Side-chain replacements in a minibinder against a teleost Bcl-2 homology protein

The target is a protein from teleost fish that contains Bcl-2 homology regions 1-3. Its binding site is a largely helical surface, with loop residues at the margins. The binder is a helical protein of 90 residues. All structures and all changes in binding described here come from computation, not from experiment.

Target sequence: MAPTDLQNQTNNIVLCLFDDQAGCIETDGIGDEDGFDPVKIASKLREIGDDYDEKRIQPLIKCLEQAASDQMVSAFSSSVESLCQSWVVQRSEVASEKDLLKASVAVALYVKKNCPDMVGTVQDAMAAFLNTRLANWVASQGGWDNAISC

Starting binder sequence: MDFLEFLFIILKALVEEVENEEVKEKLKEFIQKIKEKIEEGESSGESLEELKEEMKEIIEILREHGDDPEFVEFFESIIDIIISILEKKS

The two are predicted to dock like this:
């Protein structure tokens, strides 16, 4: 799997995660023939992240609102790490990549619902986070379909 | 932005949500102690153990004042993460 192909898949999944109109966006290169369905994957990610932890996410969002646009990737990444670690530290567990993925989706969906002015910058930051922090893990699982099935 | 710096921004935001002013001031003093340990650039095992014991006392005070249990758990989690980072740097 070429890294640029995975990056394109991830970018399309993030686009579908933030776009409520499923099916109105054509996939790049009419790609459904290869079995890649970003709308389906985004829907499964929403299931993973649909249990909002509002008490933990709200303070993170206040911190994100203070971040400059050129620092949003770093701030988003730190928010996701903080949320993920806070879920597992009380149980004396080590955070997994699945936990990081869940945390990233939880923050993203909260922004989509409650903070429309930040959607564009957070969408870009999430794509960057997934393409750097989680890309090797997704590839090691055999792609997005396999990564979200675990 | 440095992850440790972000964690302190989170802690400061959480402290402002505390309604009891006496507890809030104790929390500010504790956070300042941690910040000073980081700025010194050197943490001994004895110093970190003292911070851990003080953290336990602060968390018990938060629980006794009837603050939201989820708020207290998150506060504790962020402090635990900070201390874990300090342990790795020492």
């Amino acid at each position: 799997m070429a890294p640029t192909d995975l990056q394109n898949q991830t970018n399309n999944i993030v686009l579908c995660l933030f776009d409520d109109q499923a099916g109105c966006i054509e996939t790049d290169g009419i790609g459904d023939e290869d079995g890649f369905d970003p709308v389906k994957i985004a829907s499964k990610l929403r299931e993973i992240g649909d249990d909002y932890d509002e008490k933990r996410i709200q303070p993170l969002i206040k911190c994100l609102e203070q971040a400059a646009s050129d620092q949003m990737v770093s701030a988003f990444s730190s928010s996701v790490e903080s949320l993920c670690q806070s879920w597992v530290v009380q149980r004396s567990e080590v955070a997994s990549e699945k936990d990081l993925l869940k945390a990233s989706v939880a923050v993203a969906l909260y922004v989509k619902k409650n903070c429309p002015d930040m959607v564009g910058t957070v969408q870009d930051a999430m794509a960057a986070f997934l393409n750097t922090r989680l890309a090797n893990w997704v590839a090691s699982q055999g792609g997005w379909d396999n990564a979200i099935s675990c | 932005m440095d992850f440790l710096e972000f964690l302190f921004i989170i802690l400061k935001a959480l402290v402002e949500e505390v309604e009891n002013e006496e507890v809030k001031e104790k929390l500010k003093e504790f956070i300042q102690k941690i910040k000073e340990k980081i700025e010194e650039g050197e943490s001994s095992g004895e110093s970190l153990e003292e911070l851990k014991e003080e953290m336990k006392e602060i968390i018990e005070i938060l629980r006794e004042h009837g603050d939201d249990p989820e708020f207290v758990e998150f506060f504790e989690s962020i402090i635990d993460i900070i201390i874990s980072i300090l342990e790795k740097k020492s």

On the target, one stretch of the site includes K55, R56, P59, L60, K62 and C63, and a serine-rich stretch runs from S74 to Q90. The binder faces them mainly with helices 1 and 4. Each variant makes one replacement in the current lead, initially the starting design, and is compared with that lead.

(1) The predicted effect of F3->L is a large reduction in binding. In the current lead, binder F3 in helix 1 lies against target S78, E81 and S82. With leucine, no reliable bound arrangement emerges. Leucine is also hydrophobic, so the broad, flat aromatic ring is probably what suits this shallow-looking polar patch.

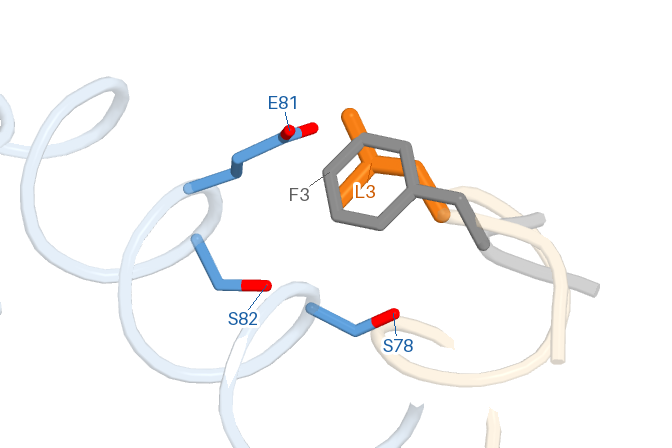
F3->L beside target S78, E81 and S82, with the old side chain in gray, the new one in orange and target residues in blue. Each close-up shows one of several predicted models, with close polar atoms joined by dashes; the text follows the consensus of the predictions, so the two can differ.

(2) In terms of predicted binding, E70->M makes the binder far inferior to the current lead. Binder E70, in helix 4, only grazes target K55, and the methionine variant has no dependable placement on the target. A nonpolar side chain may be poorly suited to these charged surroundings, but so faint a contact does not explain so large a loss.

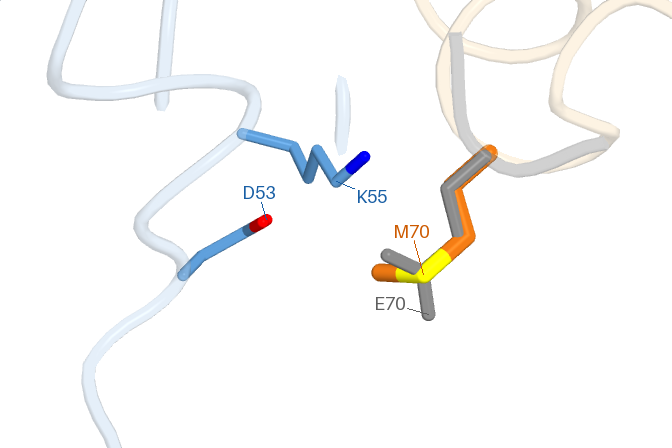
E70->M near target D53 and K55, with the variant superimposed on the earlier design's pose.

(3) For F6->L, predicted binding is sharply down. Binder F6, in helix 1, rests on target C63, S78 and S79, bridging the two stretches of the site. The leucine variant does not settle into a credible complex, which suggests that a smaller aliphatic group cannot span this space as the ring does.

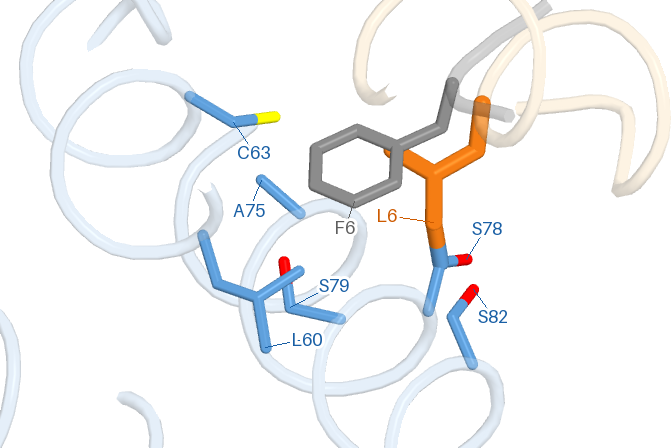
F6->L among target L60, C63, A75, S78, S79 and S82.

(4) For binding to the target, I9->K is predicted to be strongly beneficial. Binder I9, in helix 1, presses against target C63, whereas lysine only brushes it. Elsewhere, binder F3 gains contact with target Q85, and binder I81 with target V89. Lysine forms no salt bridge to the target, so the benefit seems indirect: a flexible, charged side chain at the rim may let the helices seat better. The variant becomes the current lead, and K9 is carried forward.

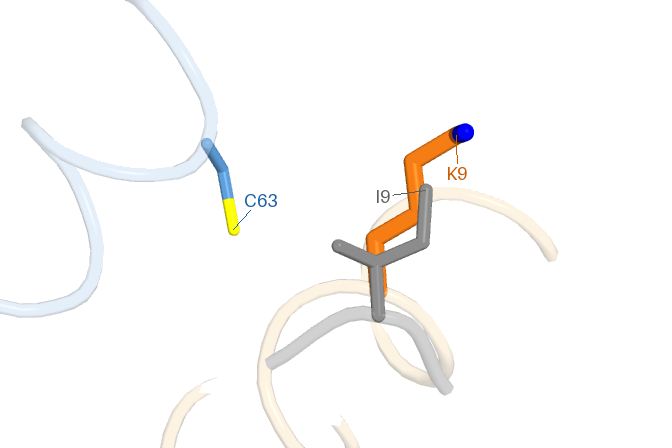
I9->K next to target C63.

(5) In the modelling, I81->H appears to compromise binding severely. Binder I81, in helix 4, nestles against target Q85, S86 and V89. No trustworthy complex is obtained with histidine. A polar ring is presumably a poor substitute for a branched hydrocarbon beside the target's valine.

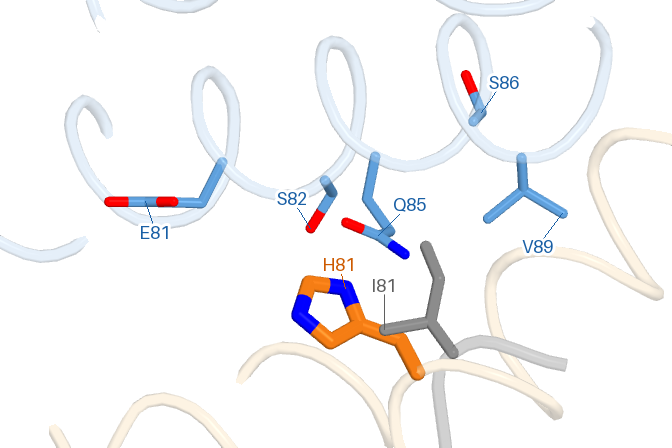
I81->H with target S82, Q85, S86 and V89 nearby.

(6) I10->A counts as a large loss for predicted binding. Binder I10, in helix 1, packs against target L60, while alanine makes only glancing contact with target P59, L60 and C63. Binder F6 picks up target L60 but gives up target A75. The likely cause is a hydrophobic gap that the neighbouring ring cannot make good.

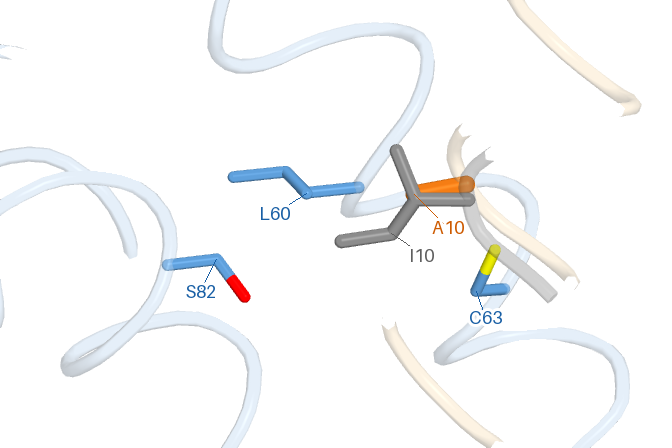
I10->A near target L60, C63 and S82.

(7) The computed effect of F3->R is to reduce binding. Binder F3 covers target S78, E81, S82 and Q85 in the current lead, and arginine trades all of this packing for a hydrogen bond to Q85. It forms no salt bridge with target E81. Together with the leucine result, this suggests that broad aromatic contact matters more here than polar pairing.

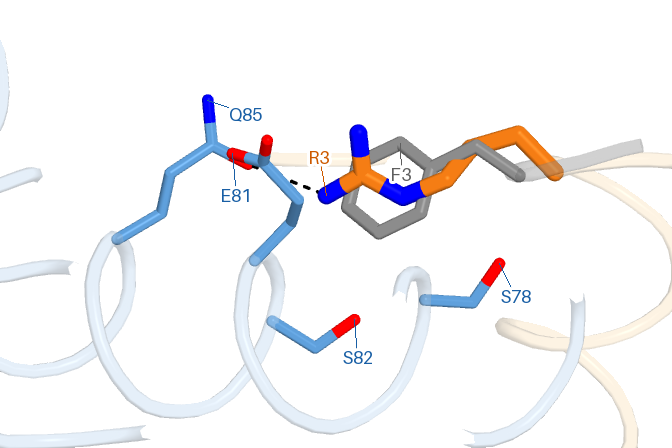
F3->R beside target S78, E81, S82 and Q85.

(8) In terms of predicted binding, M1->N leaves the binder on par with the current lead. Binder M1, in the terminal loop, makes a backbone hydrogen bond to target S74, and asparagine keeps no persistent contact. Such a bond at a mobile chain end probably contributes little. The lead retains M1.

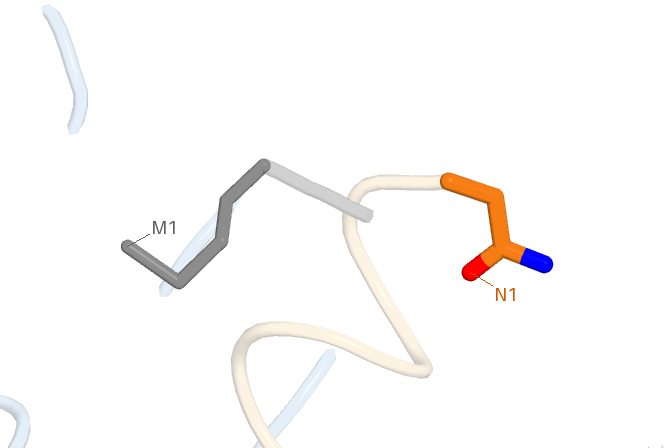
M1->N, with the old binder superimposed on the new pose and no target residue close enough to draw.

(9) With L14->A, predicted binding falls steeply. Binder L14, in helix 1, sits on the nonpolar ring of target P59. The alanine variant has no well-defined bound position. A methyl group is probably too short to reach the proline, and it may also give less support to the binder's own fold.

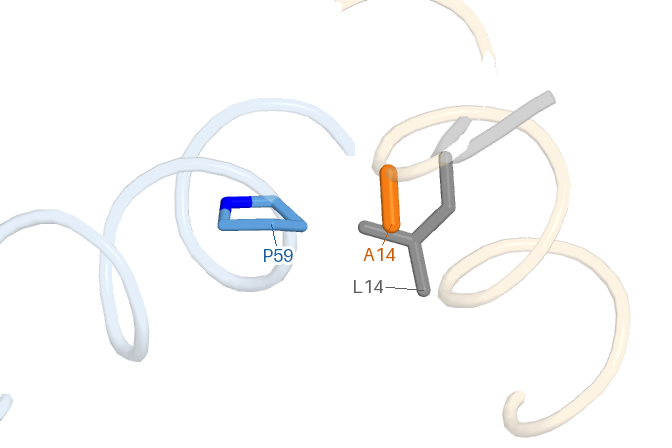
L14->A next to target P59.

(10) For binding to the target, I81->D is computed to be highly detrimental. The packing of binder I81 on target Q85, S86 and V89 gives way to an uncertain pose. Burying a carboxylate is costly, and aspartate also favors helices poorly. Both aspartate and histidine point to a need for a nonpolar side chain here.

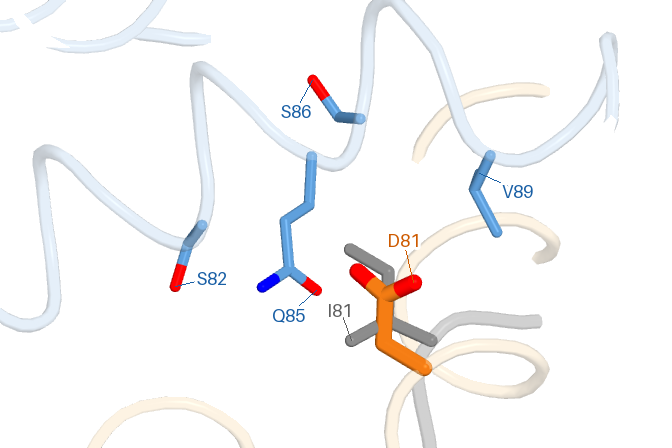
I81->D near target S82, Q85, S86 and V89, with the variant overlaid on the earlier design's pose.

(11) According to the calculations, F6->T appears to weaken binding greatly. Binder F6 contacts target C63, A75, S78 and S79 in the current lead, but the threonine variant cannot be placed with confidence. Its hydroxyl could in principle pair with the serines, yet like leucine it seems to lack the necessary size and shape.

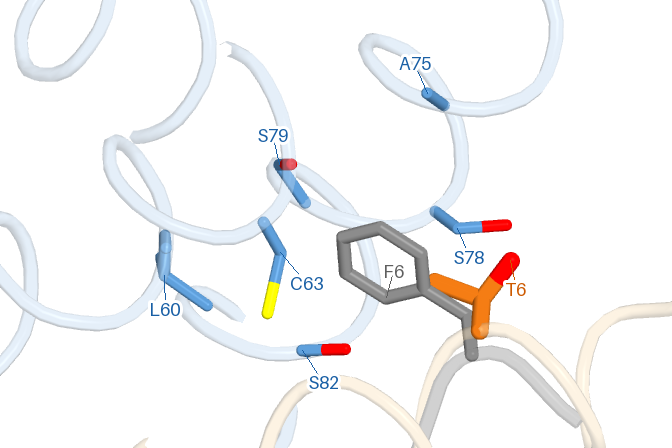
F6->T among target L60, C63, A75, S78, S79 and S82, with the variant overlaid on the earlier design's pose.

(12) A13->V ranks as a gain for predicted binding. Binder A13, in helix 1, scarcely reaches target P59 and C63, whereas valine packs against target P59 and K62. Its two extra methyl groups plausibly fill spare room between the proline ring and the hydrocarbon part of the lysine. This variant becomes the current lead, carrying both K9 and V13.

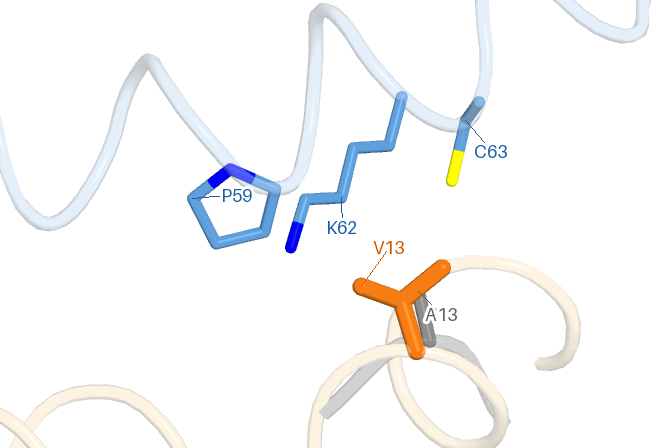
A13->V beside target P59, K62 and C63.

(13) The expected effect of F6->G is to reduce binding greatly. The packing of binder F6 on target C63, A75, S78 and S79 dwindles to marginal contact with C63 and S78. Binder F3 gains contact with target S77 and a backbone hydrogen bond to target S78, which binder L7 now also touches. However, binder F3 loses target S82 and Q85, and binder F74 loses target P59. As with leucine and threonine, the missing ring is the likely cause, and the rearranged contacts do not compensate.

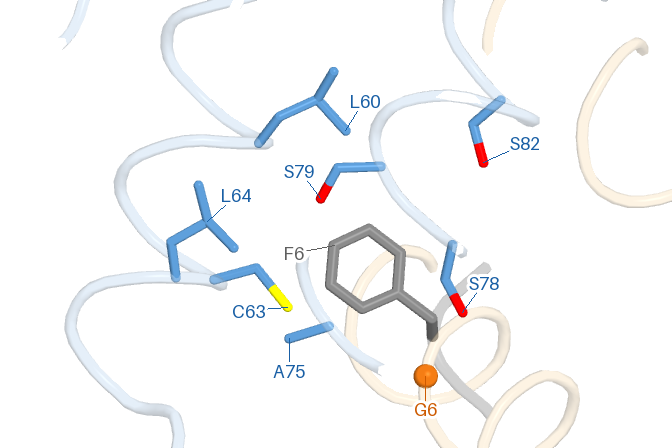
F6->G among target L60, C63, L64, A75, S78, S79 and S82.

(14) In terms of predicted binding, E70->Q makes the binder comparable to the current lead. Binder E70 lies close to the similarly charged target D53. Glutamine removes that pairing and packs on target K55, without a net benefit. The large loss with methionine is therefore unlikely to reflect the missing charge alone. Polarity may matter more, although the two variants come from different leads. E70 is retained.

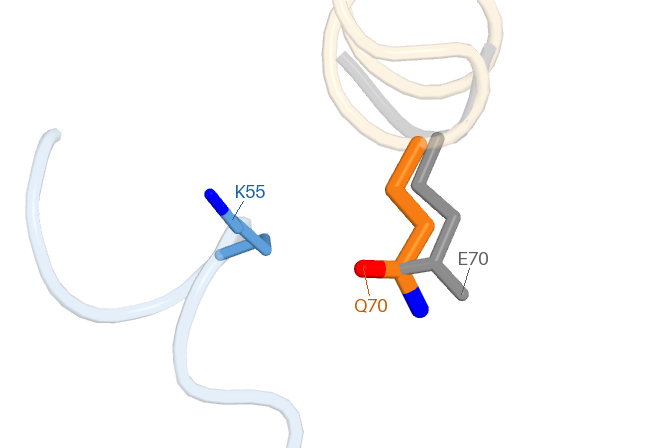
E70->Q next to target K55.

(15) For I10->N, predicted binding is far down. The contact between binder I10 and target L60 is replaced by a complex too uncertain to interpret. Asparagine is polar and alanine is small, so both results suggest that the target's leucine needs a sizeable hydrophobic partner.

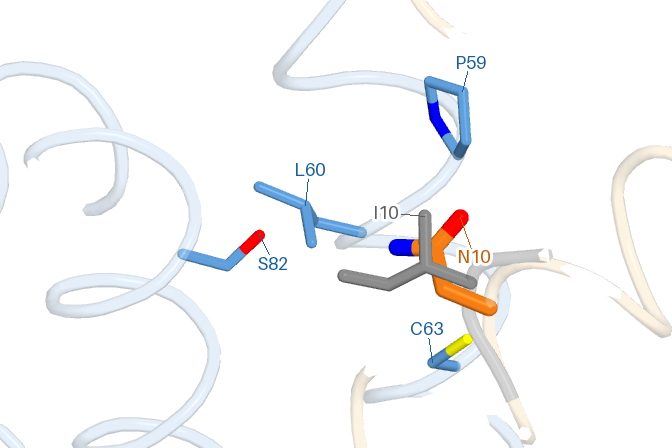
I10->N near target P59, L60, C63 and S82.

(16) For binding to the target, E76->R is predicted to be neutral. Binder E76, in helix 4, only skims target Q90, and arginine does the same. Tolerance of a charge reversal is consistent with an exposed position at the edge of the interface. The lead retains E76.

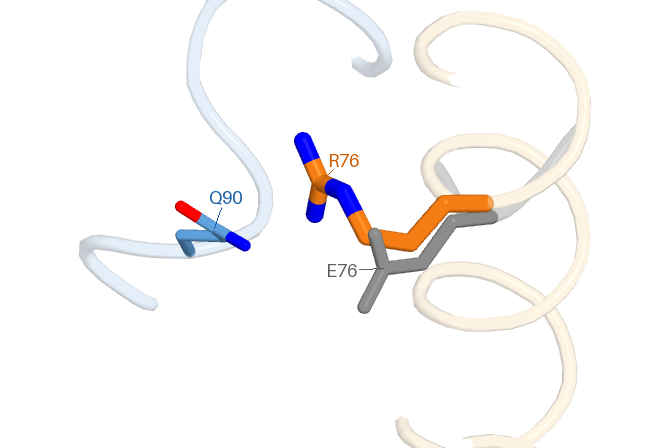
E76->R next to target Q90.

The best design overall is variant 12, which combines I9->K and A13->V. It is predicted to bind far better than the starting design, and its interface is modelled with confidence.

Final binder sequence: MDFLEFLFKILKVLVEEVENEEVKEKLKEFIQKIKEKIEEGESSGESLEELKEEMKEIIEILREHGDDPEFVEFFESIIDIIISILEKKS

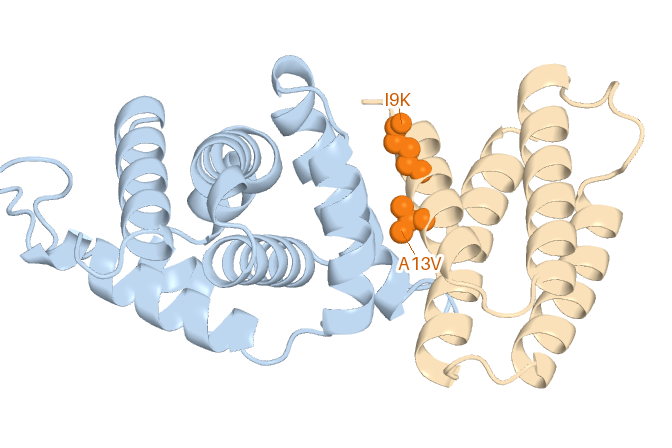
The whole final complex, with the target in pale blue, the binder in pale orange and the side chains that differ from the start as orange spheres.

For this target, the predictions favor a hydrophobic face built from binder helices 1 and 4. They favor phenylalanine at binder position 3, over target S78, E81, S82 and Q85, and at position 6, between target C63 and the A75 to S79 segment. They favor bulky aliphatic side chains at binder position 10 against target L60, at 14 against target P59, and at 81 against target Q85, S86 and V89. Valine is preferred to alanine at binder position 13, and lysine to isoleucine at the rim position 9.

The final model also has salt bridges from binder E17 to target K62 and from binder D68 to target K55. Binder F74 packs on target R56, P59 and S86, binder S77 on target S86, and binder D80 on target V89 with a hydrogen bond to target Q90. None of these binder positions is varied, so their importance is untested.

Binder positions 1 and 76 tolerate the replacements tried, and position 70 accepts glutamine but not methionine. The predictions chiefly disfavor removing either aromatic ring in positions 3 and 6, shortening the side chains at 10 and 14, and placing polar or charged groups at 10 or 81.